Researcher: The target is the large polyvalent protein associated domain-containing protein from Alistipes, possibly a single domain of it: MMYSVSTELYEEVVTRLAEAIGGGSYFSGSLTFDREGIECRLTASVIVYRRRESYPEGDRDAIADLVPVWWEFHTTGPEGEMLNDFTFSEVRALF

The starting antibody Fv, numbered sequentially along each chain, is: VH: EVQLVQSGAEVKKPGESLKISCKGSGYNFTDYLIGWVRQMPGKGLEWMGIIIFSRLGTRYSPSFQGQVTISADKSITTAYLQWSSLKASDTAMYYCARAGIATNLKYDHWGQGTLVTVSS VL: DIVMTQTPLSSPVTLGQPASISCRSSQSSEYIEGINFFYWLQQRPGQPPRLLIYEASKRESGVPDRFSGSGAGTDFTLKISRVEAEDVGVYYCMQFYDQLFTFGGGTKVEIK

Backbone model:
């Protein structure tokens, strides 16, 4: 049975990935968290590009794009690992 | 000096297994991936897949998924390409190449190639 | 499924004259303006491939300045301003997008 990744789950991945990246230009690591009884694990190597963005309160460097060199996304329920429909392009679209 | 040295030419029969190697030296292997490329006689280049040395993560071209196994041994800085049962259509030149993650994935060094001949 | 189409398939060129090779991709690899995961390779007869151009337009170290790359998005061009005898070989475009590298079919450059 395929686990359908919700918009809310993608948003949680984005938040956690942005935090793990911090100010870096490259990320290689794993993110693991539980959501509604499902263990989610993203393992990825990602190149980070930034662009200075202007706001009324001033300029800041924001993530402009992520280049997924390699990634895996795993979802594990009470009866074991489940297939899922995660794509990194959805994560990328939310930055 | 950066080098990628591939194992020697192979002459095999259909149904036999084979594992060819690509040994890297002269650079920090965790900063790079190794890609494998097939070139059938008289044909163009075909990307087969990659392995990222730092995590041993693999990704295959859809055309090669399930057809070969890419692996590595970090302790001897060597990547491998492996078949469980060779076919005559596997006759080709096989290249390895490295791509730097910090250099926007450019394939800047290539092995010399391993010619694999599969015939009855 | 990314498809990369090179034209022409064969480019016979008079020594000292220009050559131009085009590549069209079904998927843009551009991640930020001016940065493309797009490459040109050269393969001389009997030799491994060699990187010529990366990021669509940057020459790799040791590549003569008669080679130039241009383009963005899905349409790219390699130009050789004055073809020399050593330029004989097959030229491949290549792209990276979301864990996958894809080659074009190749363009043979030969002296006529």
């Amino acid at each position: 049975m395929m686990y359908s990744v919700s918009t809310e789950l993608y948003e949680e991945v984005v938040t956690r990935l942005a935090e793990a990246i911090g100010g870096g230009s490259y990320f290689s690591g794993s993110l693991t968290f539980d959501r509604e009884g499902i263990e989610c694990r993203l393992t990825a190597s990602v190149i980070v590009y930034r662009r200075r963005e202007s706001y009324p309160e001033g300029d800041r460097d924001a993530i402009a794009d992520l280049v997924p060199v390699w990634w895996e996304f795993h979802t594990t329920g009470p009866e074991g690992e489940m297939l899922n429909d995660f794509t990194f392009s959805e994560v990328r679209a939310l930055f | 000096e950066v080098q990628l040295v591939q194992s020697g030419a192979e002459v095999k029969k259909p149904g036999e297994s084979l594992k060819i190697s690509c040994k890297g030296s002269g650079y920090n292997f965790t900063d790079y991936l190794i890609g494998w490329v097939r070139q059938m006689p008289g044909k163009g280049l075909e990307w087969m897949g990659i392995i990222i040395f730092s995590r041993l993560g693999t990704r295959y071209s859809p055309s090669f998924q399930g057809q070969v196994t890419i692996s590595a041994d970090k302790s001897i800085t060597t990547a491998y390409l492996q078949w469980s049962s060779l076919k005559a259509s596997d006759t080709a030149m096989y290249y390895c190449a490295r791509a730097g993650i910090a250099t926007n994935l450019k394939y800047d060094h290539w092995g010399q190639g391993t010619l694999v001949t599969v015939s009855s | 499924d990314i498809v990369m189409t090179q034209t022409p398939l064969s480019s016979p060129v008079t020594l000292g004259q220009p050559a131009s090779i085009s590549c069209r991709s079904s998927q843009s690899s551009e991640y930020i303006e001016g940065i493309n995961f797009f490459y040109w390779l050269q393969q001389r007869p009997g030799q491994p491939p060699r990187l010529l151009i990366y990021e669509a337009s940057k020459r790799e170290s040791g590549v003569p300045d008669r080679f130039s790359g241009s383009g963005a998005g899905t349409d790219f061009t390699l130009k050789i301003s004055r073809v020399e005898a050593e330029d004989v070989g097959v030229y491949y475009c290549m792209q990276f997008y979301d864990q996958l590298f894809t080659f074009g079919g190749g363009t043979k450059v030969e002296i006529k």

Modeller: Every structure and binding outcome here is predicted rather than measured.

Researcher: The first trial pairs VH L33G with VL Y31R. VH Leu33 grazes target Val69, and VL Tyr31 rests against target Val67 and Arg92. Does the pair improve binding?

Modeller: No, predicted binding worsens, and the complex cannot be placed reliably. Arginine may repel target Arg92, or glycine may loosen its loop.

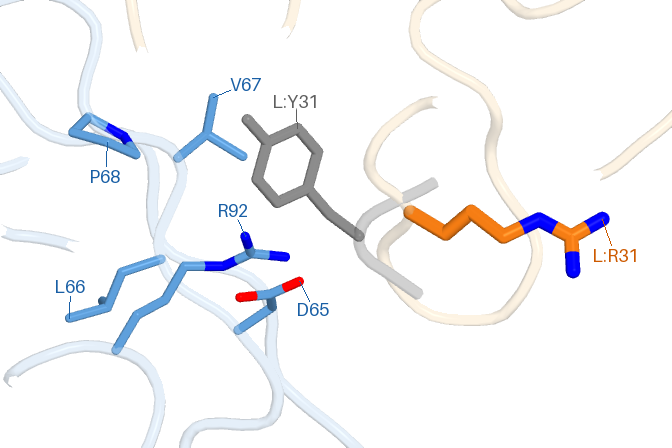
VL Y31R, overlaid on the earlier pose, has the old side chain in gray, the new in orange, and target residues including Val67 and Arg92 in blue. The close-ups each come from a single predicted structure, whose polar contacts are dashed; only those that persist from model to model count as bonds in the text.

Researcher: VH Asp31 has no steady target contact. If the baseline acquires VH D31V, which way does binding move?

Modeller: Probably nowhere; the prediction is about level, so the baseline stays. Valine meets target Tyr26, but VH Arg59 loses its hydrogen bond to target Trp71 and VL Phe37 leaves target Tyr49, perhaps cancelling the gain.

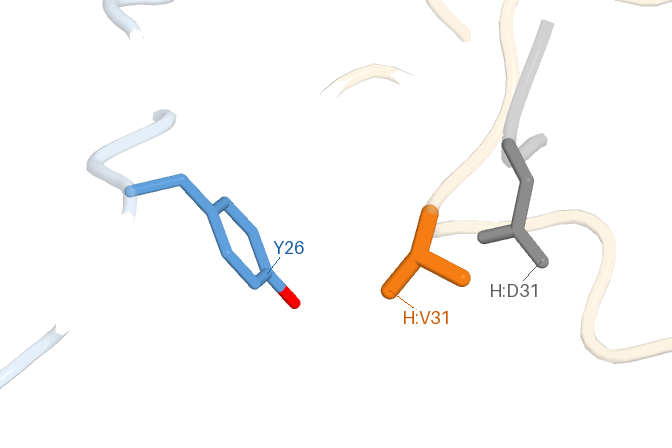
VH D31V is shown beside target Tyr26.

Researcher: VH R59T replaces the arginine bonded to the target's Trp71 backbone, and VL Y31D replaces the tyrosine against target Val67 and Arg92. Do they favour binding or disfavour it?

Modeller: They are predicted to disfavour it, and no dependable arrangement emerges. Threonine may be too short for that bond, while aspartate lacks tyrosine's broad packing surface.

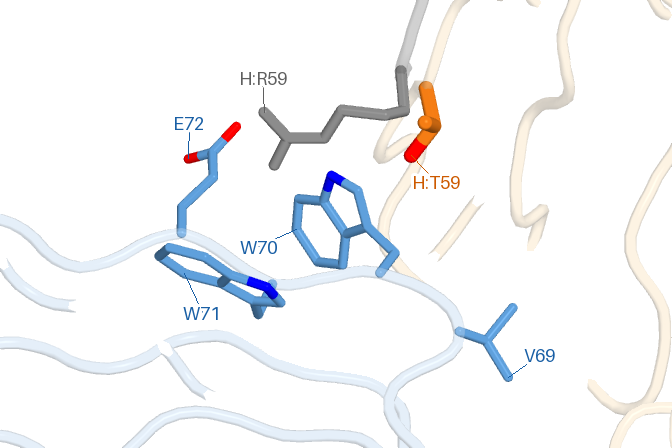
VH R59T appears with target Trp70, Trp71 and Glu72.

Researcher: VH Leu105 lies against target Ile47 and Val69, while VL Asp98 has no consistent partner. What happens with VH L105I and VL D98V?

Modeller: Predicted binding deteriorates sharply, leaving the new contacts uncertain. Isoleucine branches closer to the backbone and may fit this hydrophobic patch poorly, though losing the aspartate could also matter.

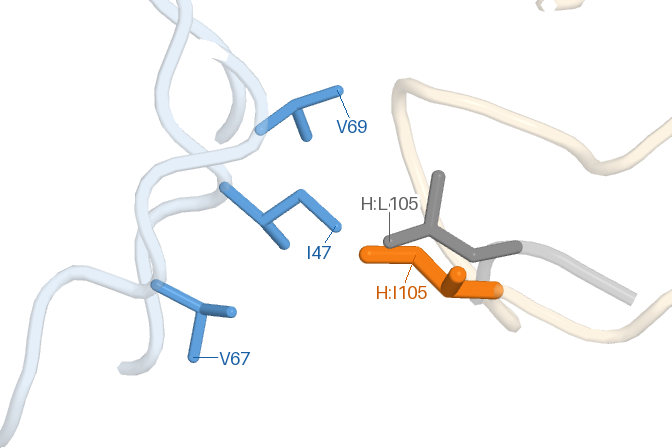
VH L105I is drawn with target Ile47, Val67 and Val69.

Researcher: VH Arg59 and VL Gln99 both hydrogen-bond to the target's Trp71 backbone, and the glutamine also touches target Trp70. Would VH R59Y with VL Q99F leave binding unaffected?

Modeller: No, computed binding drops steeply, with no trustworthy pose. Phenylalanine's side chain cannot make glutamine's hydrogen bond, and two new rings may crowd this strand.

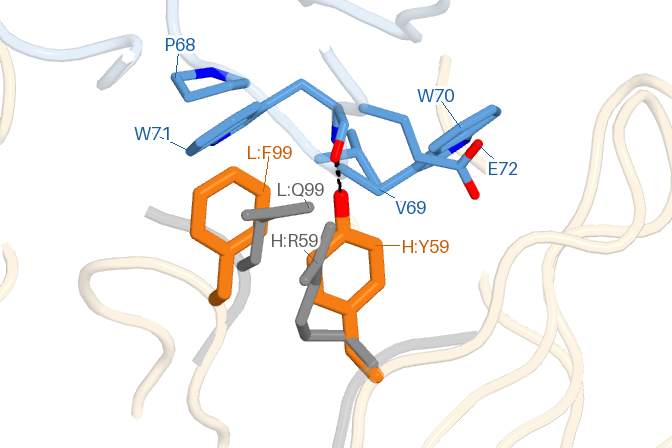
VL Q99F and VH R59Y are shown near target Trp70 and Trp71.

Researcher: VH Leu105 contacts target Ile47 and Val69, and VL Phe37 contacts target Tyr49 and Val67. Does VH L105Q with VL F37L improve binding?

Modeller: No, the prediction is worse, and the binder's placement is unresolved. Polar glutamine probably suits this greasy surface badly, and leucine may cover less of it than phenylalanine.

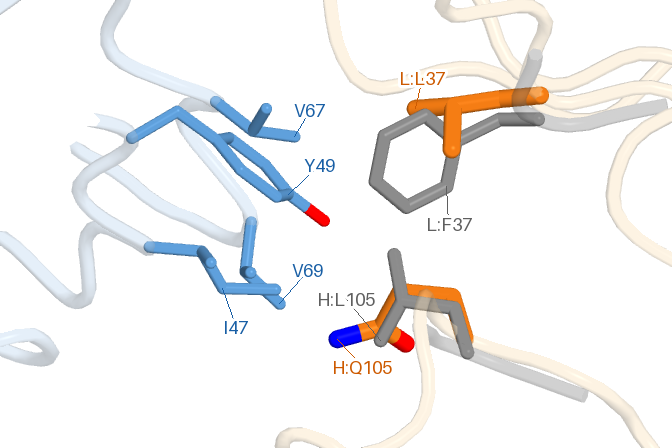
VL F37L and VH L105Q are overlaid on the earlier pose with target Ile47, Tyr49, Val67 and Val69.

Researcher: Suppose the baseline acquires VL D98W and VL Q99H. The aspartate has no stable contact, while the glutamine engages target Trp70 and Trp71. Where does binding go?

Modeller: Most likely downward, according to a prediction that settles on no clear pose. Histidine may miss the backbone bond, or tryptophan may be too bulky. The starting design remains the baseline.

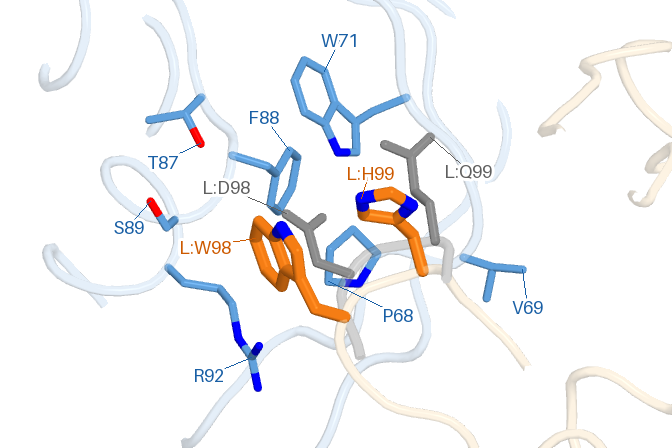
VL D98W and Q99H appear with target residues including Val69, Trp71 and Arg92.

Researcher: Neither VH Ala102 nor VL Glu33 touches the target consistently. Do VH A102K and VL E33D favour binding or disfavour it?

Modeller: They favour it in the prediction, and both join the baseline. VL Asp33 forms a salt bridge with target Arg51. Neighbouring VL Ile32 gains packing against that arginine and a backbone hydrogen bond to target Asp65. The shorter acid may seat the loop better. VH Lys102 finds no steady partner here, but its contribution cannot be excluded.

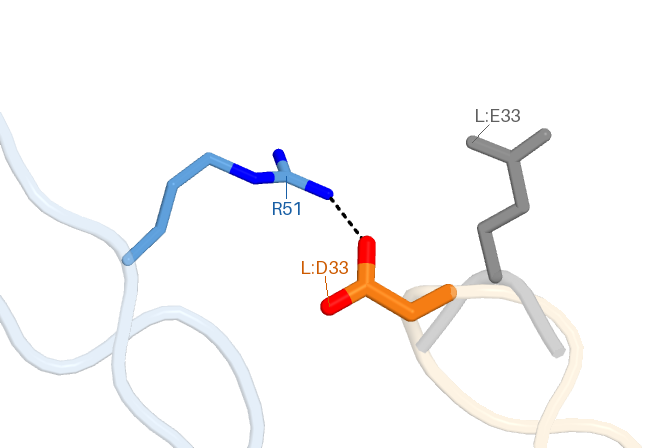
VL E33D is shown with target Arg51.

Researcher: In this baseline, VH Arg55 lies over target Ser28, Gly29 and Thr43 and hydrogen-bonds to target Ser30. What happens with VH R55I?

Modeller: Predicted binding improves greatly, and this lone substitution is carried forward. Isoleucine nestles against target Gly29, Thr43 and Trp70. Nearby, VH Asp31 and Ser54 gain hydrogen bonds to target Tyr26 and Ser28 respectively, and VH Ile52 meets target Ser45. VL Ile32, however, gives up its recent gains and its contact with target Ala64. A compact hydrophobic side chain probably fits the surface left open by the target's glycine better than a long charged one, letting its neighbours settle.

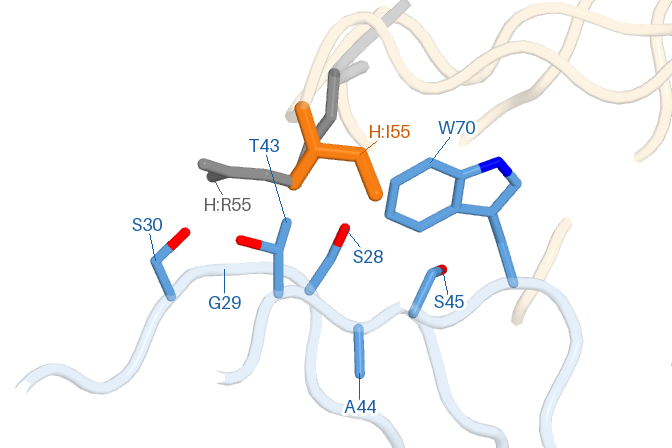
VH R55I appears among target Ser28, Gly29, Thr43 and Trp70.

Researcher: VH Gly57 only brushes target Trp70. Is it true that VH G57M leaves binding unaffected?

Modeller: No, modelled binding drops, so glycine stays. Methionine does pack against that tryptophan, so the contacts do not explain the loss. The loop may need glycine's backbone freedom.

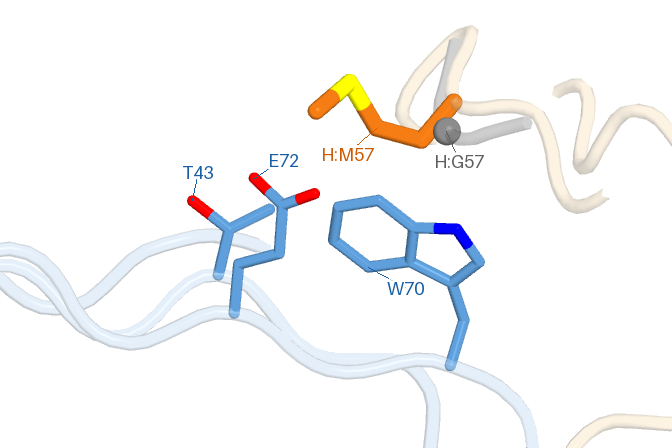
VH G57M is drawn with target Thr43, Trp70 and Glu72.

Researcher: VH Ile52 touches target Ser45 and Trp70, and VH Ile101 touches target Tyr26. Does VH I52V with VH I101L improve binding?

Modeller: Yes, predicted binding improves, and the baseline takes both. VH Val52 keeps only target Trp70, while VH Leu101 spans target Tyr26 and Val69. Elsewhere, VL Tyr31 loses target Arg92. Leucine's different branching may fill the hydrophobic patch better, but neither substitution is tested alone.

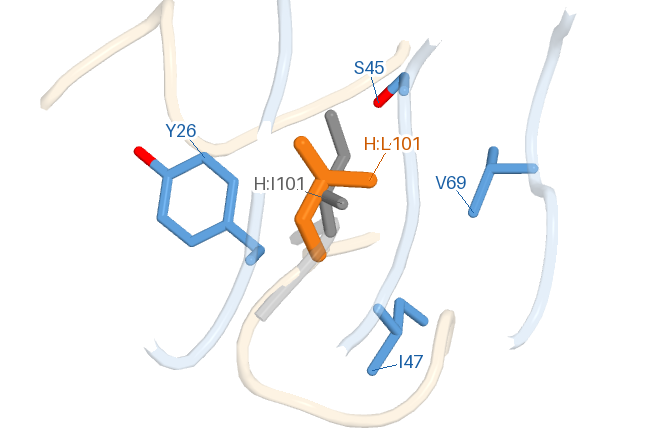
VH I101L is shown with target Tyr26, Ile47 and Val69.

Researcher: VH Leu33 skims target Val69, and VH Asn104 now just reaches target Ile47. If the baseline acquires VH L33K and VH N104H, which way does binding move?

Modeller: Far downward in the prediction, with no reliable picture of the contacts. Lysine may bury a charge beside the target's valine, although the larger histidine could also disturb its loop.

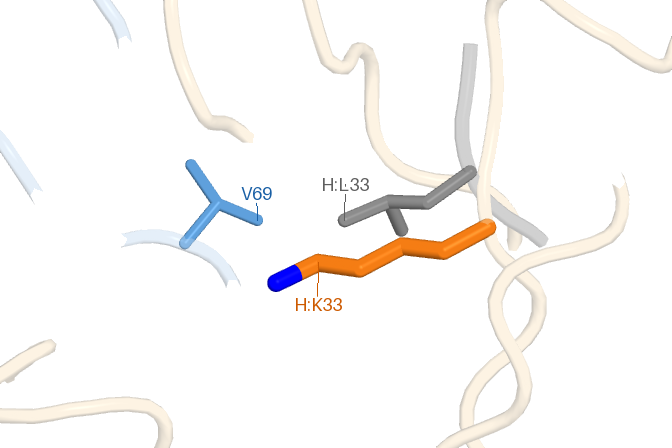
VH L33K appears beside target Val69.

Researcher: VH Ser54 hydrogen-bonds to target Ser28, and VL Phe96 presses on target Val69. Do VH S54H and VL F96M favour binding or disfavour it?

Modeller: They are predicted to disfavour it strongly. Histidine touches target Ser28 and bonds to its backbone, but methionine merely grazes target Val67. VL Gln99 picks up target Val69, while VH Arg59 loses a salt bridge that the baseline makes with target Glu72. Losing that bridge and the aromatic packing plausibly outweighs the gains.

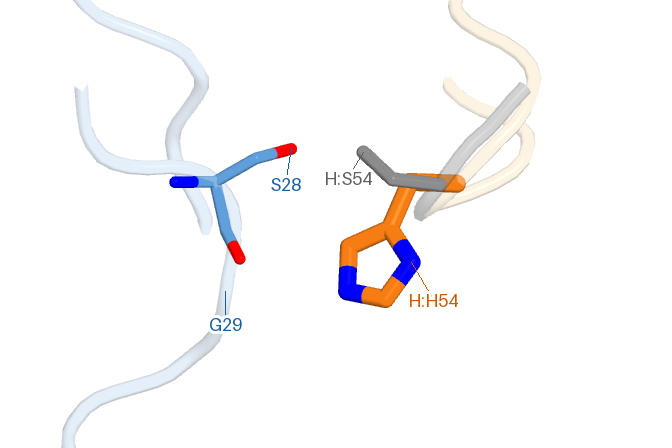
VH S54H is drawn with target Ser28 and Gly29.

Researcher: VH Gly57 lightly touches target Trp70. VH Arg59 lies against that tryptophan, bonds to the target's Trp71 backbone and pairs with target Glu72. What happens with VH G57I and VH R59I?

Modeller: Binding is expected to deteriorate severely, and the binder finds no convincing position. Isoleucine cannot replace arginine's polar interactions, and filling the glycine position may again strain the loop.

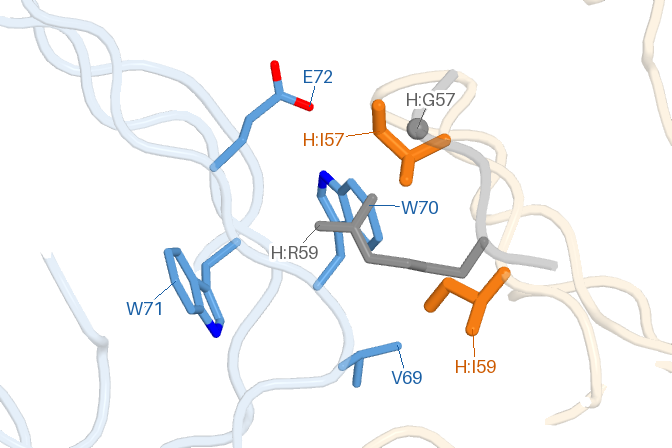
VH R59I and G57I appear with target Trp70, Trp71 and Glu72.

Researcher: VH Leu33 sits at the edge of target Val69, and VH Ser54 bonds to target Ser28. Would VH L33D with VH S54H leave binding unaffected?

Modeller: No, predicted binding falls sharply. Aspartate still only skims target Val69, while histidine packs against and hydrogen-bonds to target Ser28. VL Tyr31 and Ile32 gain target Arg92 and Ala64 respectively, but VH Asp31 loses its packing with target Tyr26, and VH Arg59 its salt bridge. A charge in place of leucine may be costly. Histidine is also suspect, since both trials containing it lose that bridge.

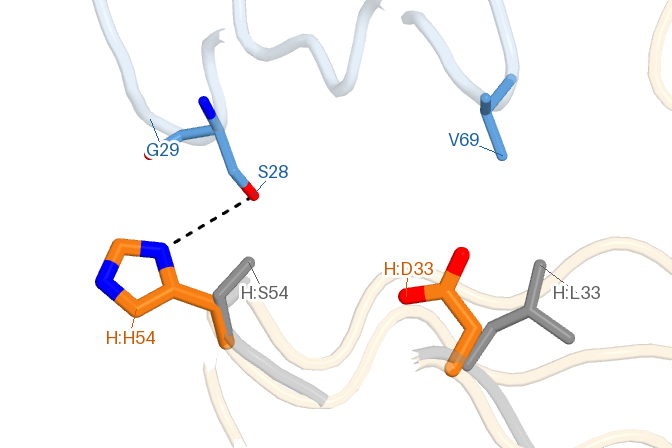
VH S54H and L33D are shown with target Ser28, Gly29 and Val69.

Researcher: VH S54K alone replaces the serine bonded to target Ser28. Does it improve binding?

Modeller: No, it is predicted to be roughly neutral, and serine stays. Lysine trades the hydrogen bond for packing against the same residue, suggesting that neither the bond nor a small side chain is essential.

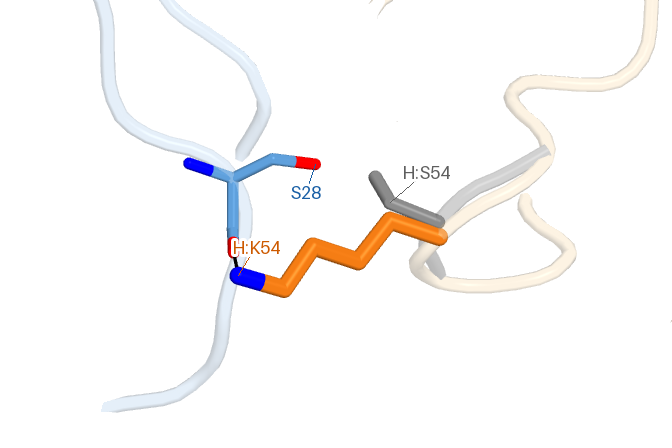
VH S54K appears beside target Ser28.

Researcher: Which design is best overall?

Modeller: The one carrying VH I52V, R55I, I101L and A102K with VL E33D. It has a confidently modelled interface and far better predicted binding than the start: VH: EVQLVQSGAEVKKPGESLKISCKGSGYNFTDYLIGWVRQMPGKGLEWMGIIVFSILGTRYSPSFQGQVTISADKSITTAYLQWSSLKASDTAMYYCARAGLKTNLKYDHWGQGTLVTVSS VL: DIVMTQTPLSSPVTLGQPASISCRSSQSSEYIDGINFFYWLQQRPGQPPRLLIYEASKRESGVPDRFSGSGAGTDFTLKISRVEAEDVGVYYCMQFYDQLFTFGGGTKVEIK

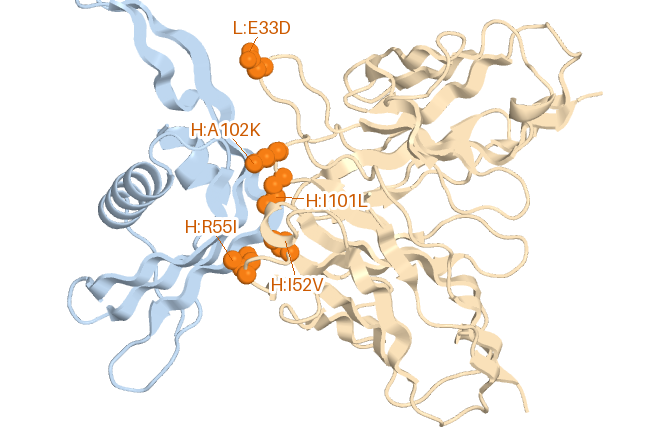
The final complex shows the target in pale blue, the binder in pale orange, and side chains changed from the start as orange spheres.

Researcher: What does this target want from a binder?

Modeller: The predictions favour well-fitted hydrophobic side chains across its strands. The clearest case is VH Ile55 against target Gly29, Thr43 and Trp70. VH Leu101 and Leu105, with aromatic VL Phe37 and Phe96, cover target Tyr26, Ile47, Val67 and Val69, while VL Ile32 and Ile35 meet target Tyr49.

They also favour polar anchors around that patch: VH Arg59 and VL Gln99 bonding to the target's Trp71 backbone, the same arginine pairing with target Glu72, and acidic VL Asp33 and Glu30 facing target Arg51 and Arg92 respectively.

They argue against adding bulk at VH Gly57. Less certainly, because the evidence comes from paired substitutions, they discourage replacing VH Arg59 or VL Gln99, reshaping VH Leu105, removing the aromatic rings, or putting glycine or a charge at VH Leu33.